Reading a Nanobody Interface: Binder Design Against an XdhC Protein

The target was the xanthine dehydrogenase accessory protein XdhC from an alphaproteobacterium, or possibly one domain of it. Proteins of this family help to equip xanthine dehydrogenase with its molybdenum cofactor.

Target sequence: MSASSILPPSLPPSPARRSVAPPRAWTESYGVARHPVWLFGAGHVGRALVLALAPLPFALTWCDSREGAFPAHIPANVTPLHHDAPDELVARIPAGAFVLVMSHSHPIDLAVTAAALARDDLPFVGLIGSRTKRARFEKRYRELGIADARIAQLSCPIGIAGITNKDPAIIAAATAAQLLALRETLPHQEITDHA

The binder was a nanobody of 116 residues, numbered here sequentially along the chain.

Starting binder sequence: QVQLQESGGGLVQAGGSLRLSCAASGNIKNFFFMGWYRQAPGKEREFVAGIFVAYTYKADSVKGRFTISRDNAKNTVYLQMNSLKPEDTAVYYCAAFDITPAKFYWGQGTQVTVSS

Modelled complex:
Amino acid sequence: MSASSILPPSLPPSPARRSVAPPRAWTESYGVARHPVWLFGAGHVGRALVLALAPLPFALTWCDSREGAFPAHIPANVTPLHHDAPDELVARIPAGAFVLVMSHSHPIDLAVTAAALARDDLPFVGLIGSRTKRARFEKRYRELGIADARIAQLSCPIGIAGITNKDPAIIAAATAAQLLALRETLPHQEITDHA
Amino acid sequence: QVQLQESGGGLVQAGGSLRLSCAASGNIKNFFFMGWYRQAPGKEREFVAGIFVAYTYKADSVKGRFTISRDNAKNTVYLQMNSLKPEDTAVYYCAAFDITPAKFYWGQGTQVTVSS
Repeated sequence: MSASSILPPSLPPSPARRSVAPPRAWTESYGVARHPVWLFGAGHVGRALVLALAPLPFALTWCDSREGAFPAHIPANVTPLHHDAPDELVARIPAGAFVLVMSHSHPIDLAVTAAALARDDLPFVGLIGSRTKRARFEKRYRELGIADARIAQLSCPIGIAGITNKDPAIIAAATAAQLLALRETLPHQEITDHA
Repeated sequence: QVQLQESGGGLVQAGGSLRLSCAASGNIKNFFFMGWYRQAPGKEREFVAGIFVAYTYKADSVKGRFTISRDNAKNTVYLQMNSLKPEDTAVYYCAAFDITPAKFYWGQGTQVTVSS
């Protein structure tokens, strides 16, 4: 069961097309790396975001502390992962991954974001929430010894400036666009397609 | 009720080492966060090093010199302090943070004095 049995052969890049076609664009088509995203929360916004990210070049790990929270049907690029203490999963997140937090519980949101911000190798940590929630969390981050530069890098609210509608599908679309923009700024070697 | 007890402080010459211990008793559980803070005379309490279950991190001022670790069997967290400097002189406090309810627990503190 291998991709090699159904692949049209990569066009022979050595013949006449080396100087005309952008060979790297075709290579990227065949080997577009899916960027790791760790999504914490299987509520309404989390479900909308999984759907929005499904056709995009991401590999999602979808975490929730409630074993029964995941829907029966999950896109192929999404791996559900139940864990009673979701903050413990943060140590397993690969360097360079994007982290999104939108759980059912403010204590869980704080635990996961604090642990992620304490790492210096996660380029994006996003949190669903109000400016009031952000202010409360920032106080706790400082008390936990998280550096001010990392606290300033927290994306809360998530999404694109100018989109303030709170419909889960709209939040998900705005957040997907935000992640795509960030993915385009990453060096090639930070994106892995190794399983 | 959670109680934290520090030990291992004392007087040491610059360049020396100390190992602080913090034993948790009472409601025995794995805290989301445990860490070390210090307060020098006339200064605010400041973060030194912390551990989120399996991930450790530390303040820039002690990078390369201090290491935090834990022993789950003893419900104890350790701070190994190497290459001590006079500016490390402070009262060192162990802290734990519980998420539900969101609450810090603090030890009584242990004095570390580094002579020049």

None of what follows was tested at the bench; both the structures and the judgement of each replacement were computed with a predictive model. In the modelled complex, the nanobody sat on a largely greasy patch of target helices, lined by Leu110, Ala111, Ala114, Ala115, Ala118 and Leu144. Charged target residues stood around it: Asp87, Glu88, Arg119, Arg140 and Glu143. The binder met this surface mostly with aromatic side chains. Phe32 and Phe33 came from CDR1, Phe52, Tyr55 and Tyr57 from CDR2, and Phe97 and Phe104 from CDR3, where Ile99 also took part. Two framework residues, Tyr37 and Phe47, completed the contact. Each candidate below was compared with the parent sequence, meaning the best design up to that point.

1. The first candidate carried the replacement I99E in CDR3. Its binding to the target was predicted to be weaker, so the parent sequence stayed as it was. In the parent, binder Ile99 lay against Pro107, Leu110 and Ala111 of the target, an entirely nonpolar setting. The model could not place Glu99 with confidence. A likely reason is that a negative charge was poorly suited to such greasy surroundings.

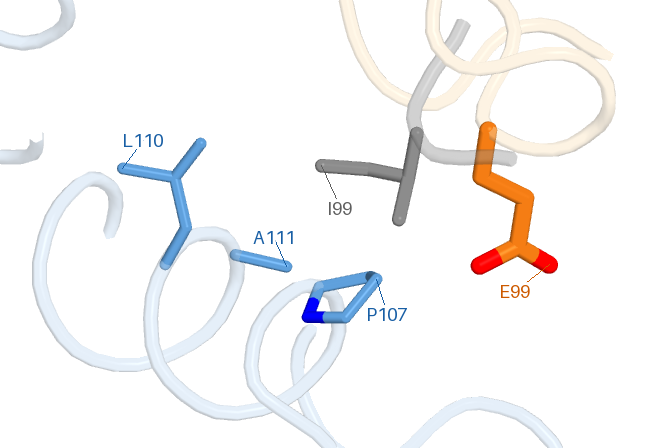
The I99E replacement laid onto the earlier design's pose, with the old side chain in gray, the new one in orange and target residues Pro107, Leu110 and Ala111 in blue. Each close-up shows one of several predicted models, with close polar atoms joined by dashes; the text follows the consensus of the predictions, so the two can differ.

2. The second candidate carried F104Y, also in CDR3. Against the parent sequence it was expected to lose on binding, and it was set aside. Binder Phe104 had rested on target residues Glu143 and Leu144. Tyrosine keeps the aromatic ring and adds only a hydroxyl group, yet no reliable placement emerged for Tyr104. The added polarity may have been unwelcome beside Leu144, though the contacts alone do not settle the matter.

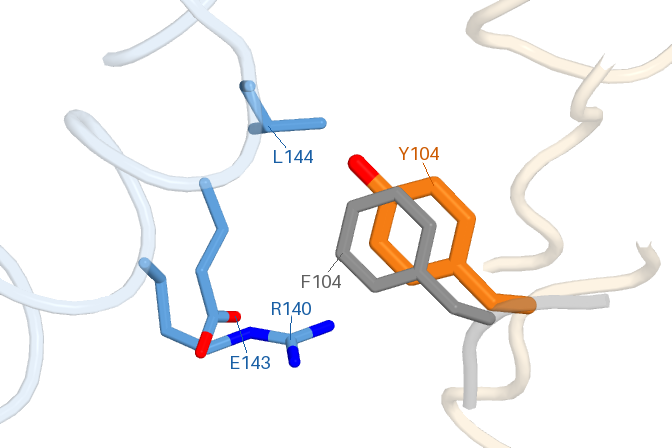
The F104Y replacement near target residues Arg140, Glu143 and Leu144.

3. The third candidate carried Y55H in CDR2. This replacement was predicted to leave the binder neither more nor less potent, and the parent sequence was retained. Binder Tyr55 had packed against Ala118 and Arg119 of the target. His55 kept the contact with Arg119, exchanged Ala118 for Ala115, and formed a hydrogen bond to the backbone of Ala115. Histidine is also a flat aromatic residue, which probably explains why it could stand in for tyrosine.

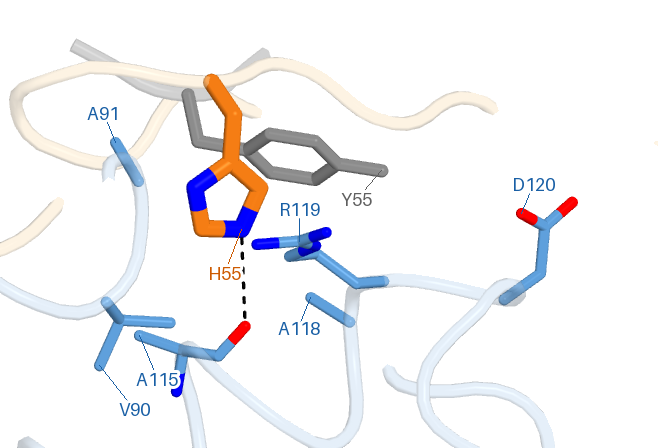
The Y55H replacement near target residues Val90, Ala91, Ala115, Ala118, Arg119 and Asp120.

4. The fourth candidate placed arginine at the same position, Y55R. The computed effect was a binder less sticky toward the target, and the parent sequence was unchanged. The contacts of Tyr55 with target residues Ala118 and Arg119 were not replaced by any that the model could assign with confidence. Arginine is long, charged and not aromatic, and its positive charge probably sat badly beside the like-charged Arg119.

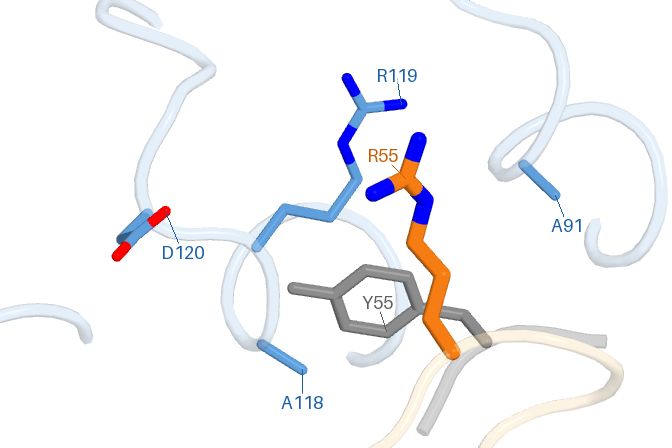
The Y55R replacement near target residues Ala91, Ala118, Arg119 and Asp120.

5. The fifth candidate reversed the charge at that position with Y55D. It was predicted to reduce affinity and was not carried forward. Aspartate might have been expected to attract Arg119 of the target, but Asp55 had no dependable pose. The short side chain offered no aromatic surface to replace that of Tyr55, and this loss probably outweighed any attraction between opposite charges.

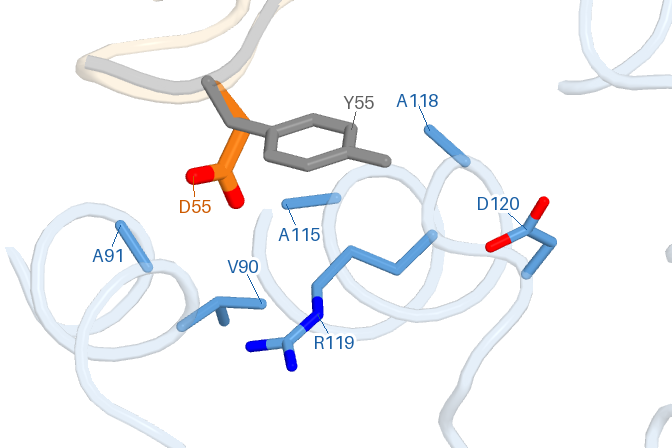
The Y55D replacement laid onto the earlier design's pose, near target residues Val90, Ala91, Ala115, Ala118, Arg119 and Asp120.

6. The sixth candidate carried F32E in CDR1. With this replacement, binding was predicted to be weakened, and the parent sequence stood. Binder Phe32 had packed on target residues Asp87 and Ala111. Glu32 could not be positioned with confidence. Glutamate would have brought a negative charge toward Asp87, which is itself negative, while giving up the greasy ring that had faced Ala111; repulsion and lost packing are both plausible causes.

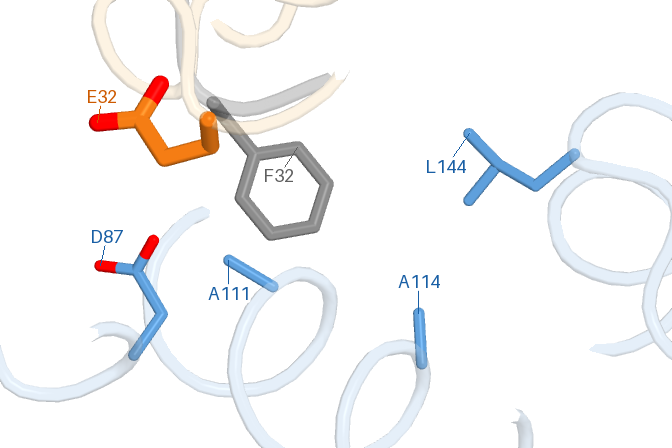
The F32E replacement near target residues Asp87, Ala111, Ala114 and Leu144.

7. The seventh candidate carried A102E in CDR3. It was predicted to make the binder far stickier toward the target, and it became the new parent sequence. Binder Ala102 had made only marginal contact with Arg140. Glu102 formed salt bridges with Arg136 and Arg140 of the target and also packed on Leu110, although Phe97 gave up its own contact with Leu110. The likeliest reason is charge: a negative side chain was supplied where the target presented two positive ones.

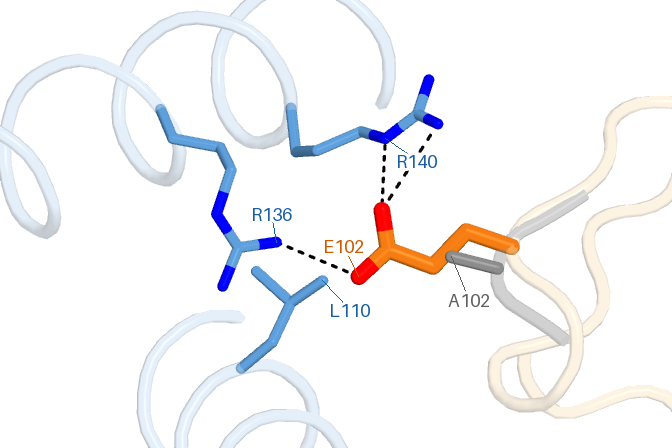
The A102E replacement near target residues Leu110, Arg136 and Arg140.

8. The eighth candidate added Y57L, in CDR2, to the parent sequence now containing Glu102. Predicted affinity was not altered, and the replacement was not kept. Binder Tyr57 had packed on Ala118 and hydrogen-bonded to the backbone of Leu144. Leu57 kept Ala118 and gained Ile146, but lost the hydrogen bond. Nearby, Tyr55 exchanged its packing on Ala118 for contacts with Ala91 and a hydrogen bond to Arg119. Greasy contact seems to have made up for the lost polar one.

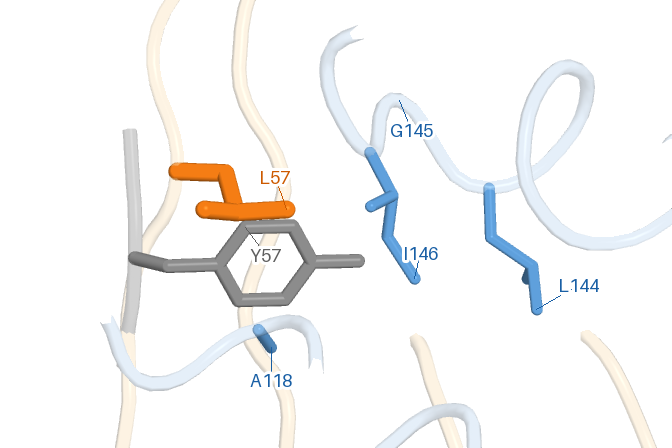
The Y57L replacement near target residues Ala118, Leu144, Gly145 and Ile146.

9. The ninth candidate carried F32W in CDR1. Against the parent sequence it was expected to tie on binding, so Phe32 remained. Trp32 formed a hydrogen bond to Asp87 of the target and packed on Ala111, Ala114 and Leu144, a longer set of contacts than Phe32 had made. The extra contacts brought no predicted gain. Both residues are large, uncharged aromatics, which may be what this position chiefly requires.

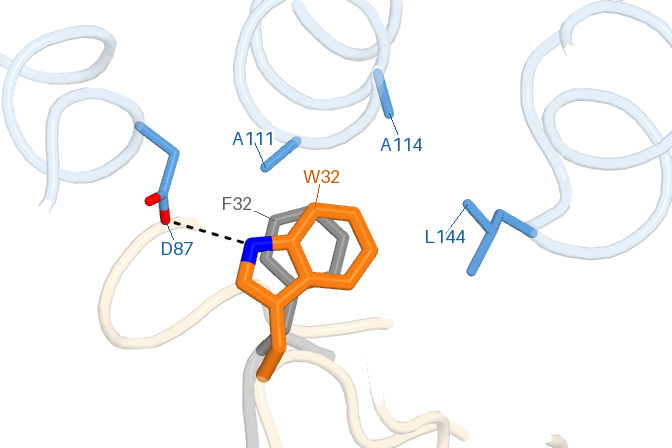
The F32W replacement near target residues Asp87, Ala111, Ala114 and Leu144.

10. The tenth candidate carried F33T, one position further along CDR1. Binding was predicted to be much weaker, and the parent sequence was kept. Phe33 of the binder had packed on target residue Leu144. Thr33 is smaller and more polar, and the model found no trustworthy arrangement for it. The loss of a large greasy surface against leucine is the probable cause.

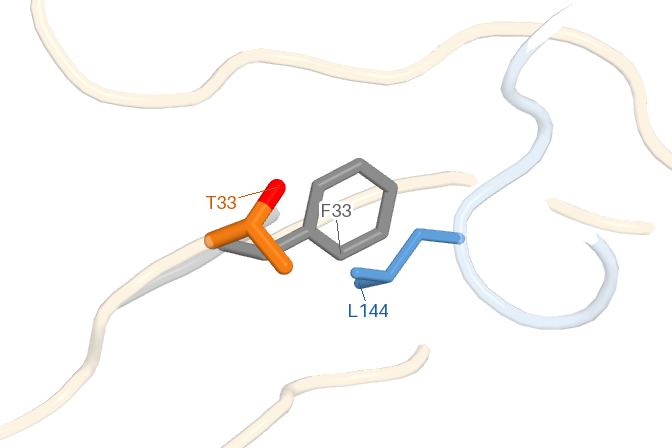
The F33T replacement near target residue Leu144.

11. The eleventh candidate carried F97G in CDR3. The model judged it far less potent at binding the target, and it was discarded. Binder Phe97 had packed on Arg140 and Leu144. Glycine has no side chain to do so, and Gly97 held no lasting contact. Neighbors suffered as well: Phe32 lost Asp87, while Ile99 and Glu102 both lost Leu110. Removing the ring thus appears to have disturbed more than its own contacts.

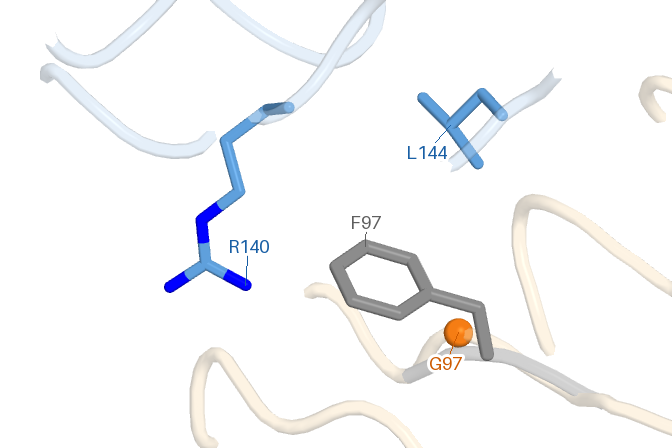
The F97G replacement near target residues Arg140 and Leu144.

12. The twelfth candidate returned to CDR1 with F33Q. It was predicted to weaken binding greatly, and the parent sequence was unaffected. Glutamine is longer than the threonine tried earlier but is likewise polar and not aromatic. No firm pose was obtained for Gln33, and the packing of Phe33 on target residue Leu144 had no evident substitute. Extra length was apparently no remedy for the missing greasy ring.

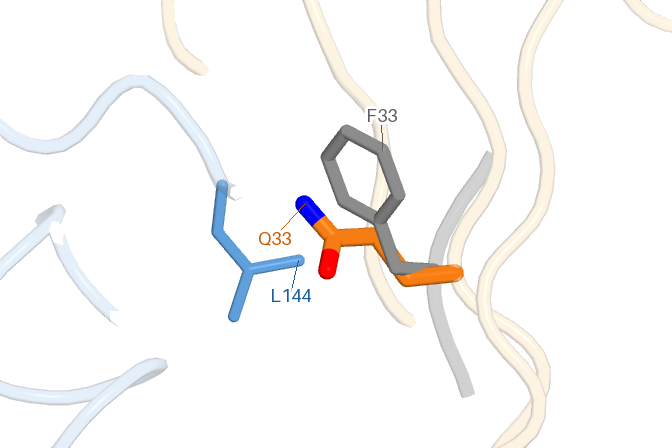
The F33Q replacement laid onto the earlier design's pose, near target residue Leu144.

13. The thirteenth candidate repeated Y55D, this time in the parent sequence containing Glu102. It was again expected to lose on binding, and Tyr55 was retained. Here Asp55 kept no stable contact with the target, whereas Tyr55 had packed on Ala118 and Arg119. Phe97 gained a contact with Leu110, but this did not rescue the design. The loss of aromatic packing remains the simplest explanation in both settings.

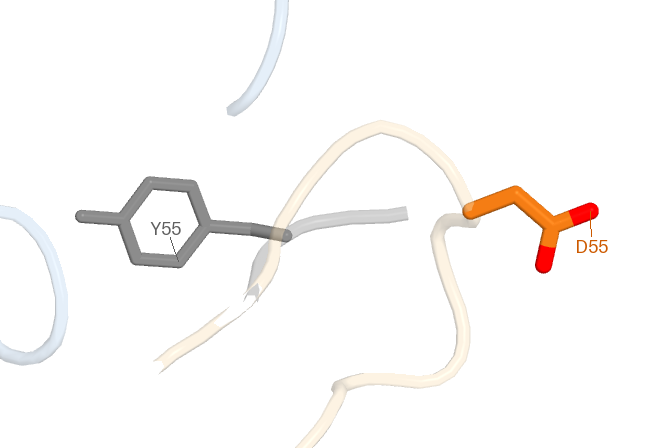
The Y55D replacement with the old binder laid onto the new pose, where no target residue is close enough to be drawn.

14. The fourteenth candidate carried F104N in CDR3. This replacement was predicted to reduce affinity severely, and it was not adopted. Binder Phe104 had packed on Glu143 and Leu144. Asn104 formed a hydrogen bond to Arg140 of the target instead, while Phe97 lost its contact with Arg140, and Ile99 and Glu102 each lost Leu110. One new polar contact probably could not repay the loss of so much nonpolar packing.

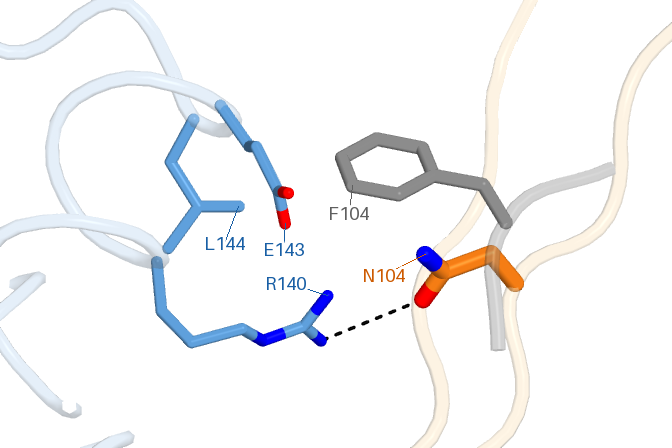
The F104N replacement near target residues Arg140, Glu143 and Leu144.

15. The fifteenth candidate carried V53A in CDR2. Binding was predicted to be improved, and the replacement joined A102E in the parent sequence. Binder Val53 had packed on Glu88 of the target; Ala53 made no lasting contact, while Phe32 gained one with Ala114. A greasy valine was perhaps a poor partner for a charged glutamate, so that little was lost when the side chain was shortened.

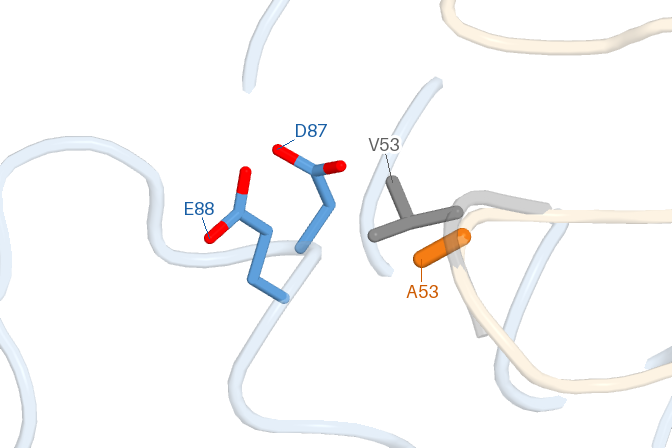
The V53A replacement near target residues Asp87 and Glu88.

16. The sixteenth candidate carried T56L in CDR2. The model rated its binding as weaker, and Thr56 was kept. Neither Thr56 nor Leu56 held a steady contact with the target. The one recorded change lay elsewhere, where the binder's framework residue Phe47 lost its packing on Leu144. The contacts do not explain why a replacement at this position should have had that effect.

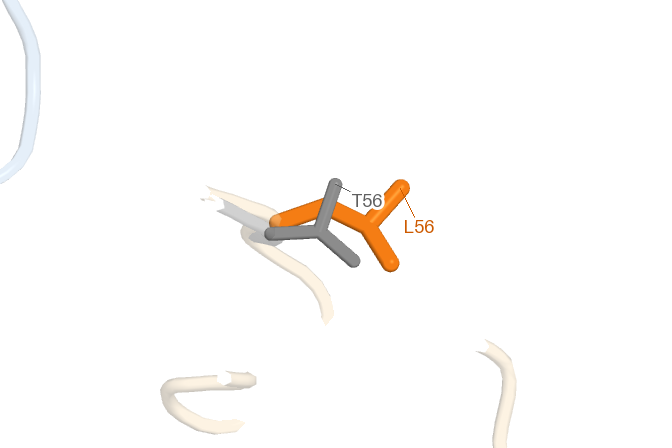
The T56L replacement, with no target residue close enough to be drawn.

The best design overall was therefore the starting nanobody with two replacements, A102E and V53A. It was predicted to bind far better than the starting design.

Best binder sequence: QVQLQESGGGLVQAGGSLRLSCAASGNIKNFFFMGWYRQAPGKEREFVAGIFAAYTYKADSVKGRFTISRDNAKNTVYLQMNSLKPEDTAVYYCAAFDITPEKFYWGQGTQVTVSS

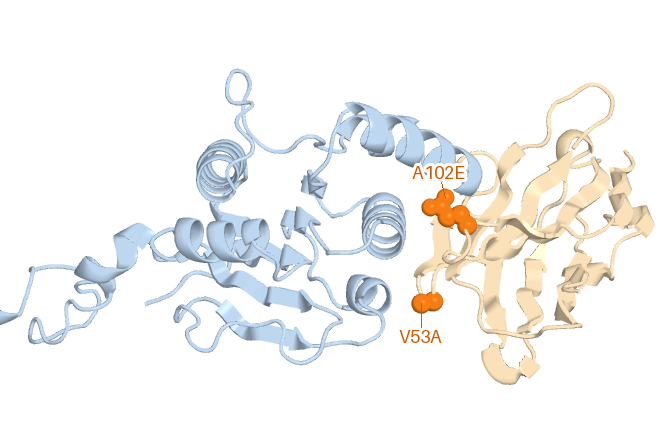
The whole complex of the best design, with the target in pale blue, the binder in pale orange and the side chains that differ from the start shown as orange spheres.

Taken together, the predictions favor a binder that covers the target's greasy helical patch with large nonpolar side chains and places charge only where the target can answer it. Phe33, facing Leu144, and Phe97, facing Arg140 and Leu144, appeared most demanding: polar replacements at the first and glycine at the second were predicted to be very costly. Phe104 also seemed best left as phenylalanine, since even tyrosine was disfavored. Position 99 suited a greasy residue and not glutamate. Position 32 accepted phenylalanine or tryptophan but not a negative charge near Asp87. Position 55 accepted tyrosine or histidine, whereas arginine and aspartate were both disfavored, and position 57 tolerated either tyrosine or leucine.

The clearest opportunity for charge lay at position 102, where glutamate could meet Arg140, and in some models Arg136 as well. At position 53, beside Glu88, small alanine was preferred to valine. Leucine at position 56 is best avoided, although the reason remains unclear. All of these preferences are computed, and whether any of the designs truly binds is still unknown.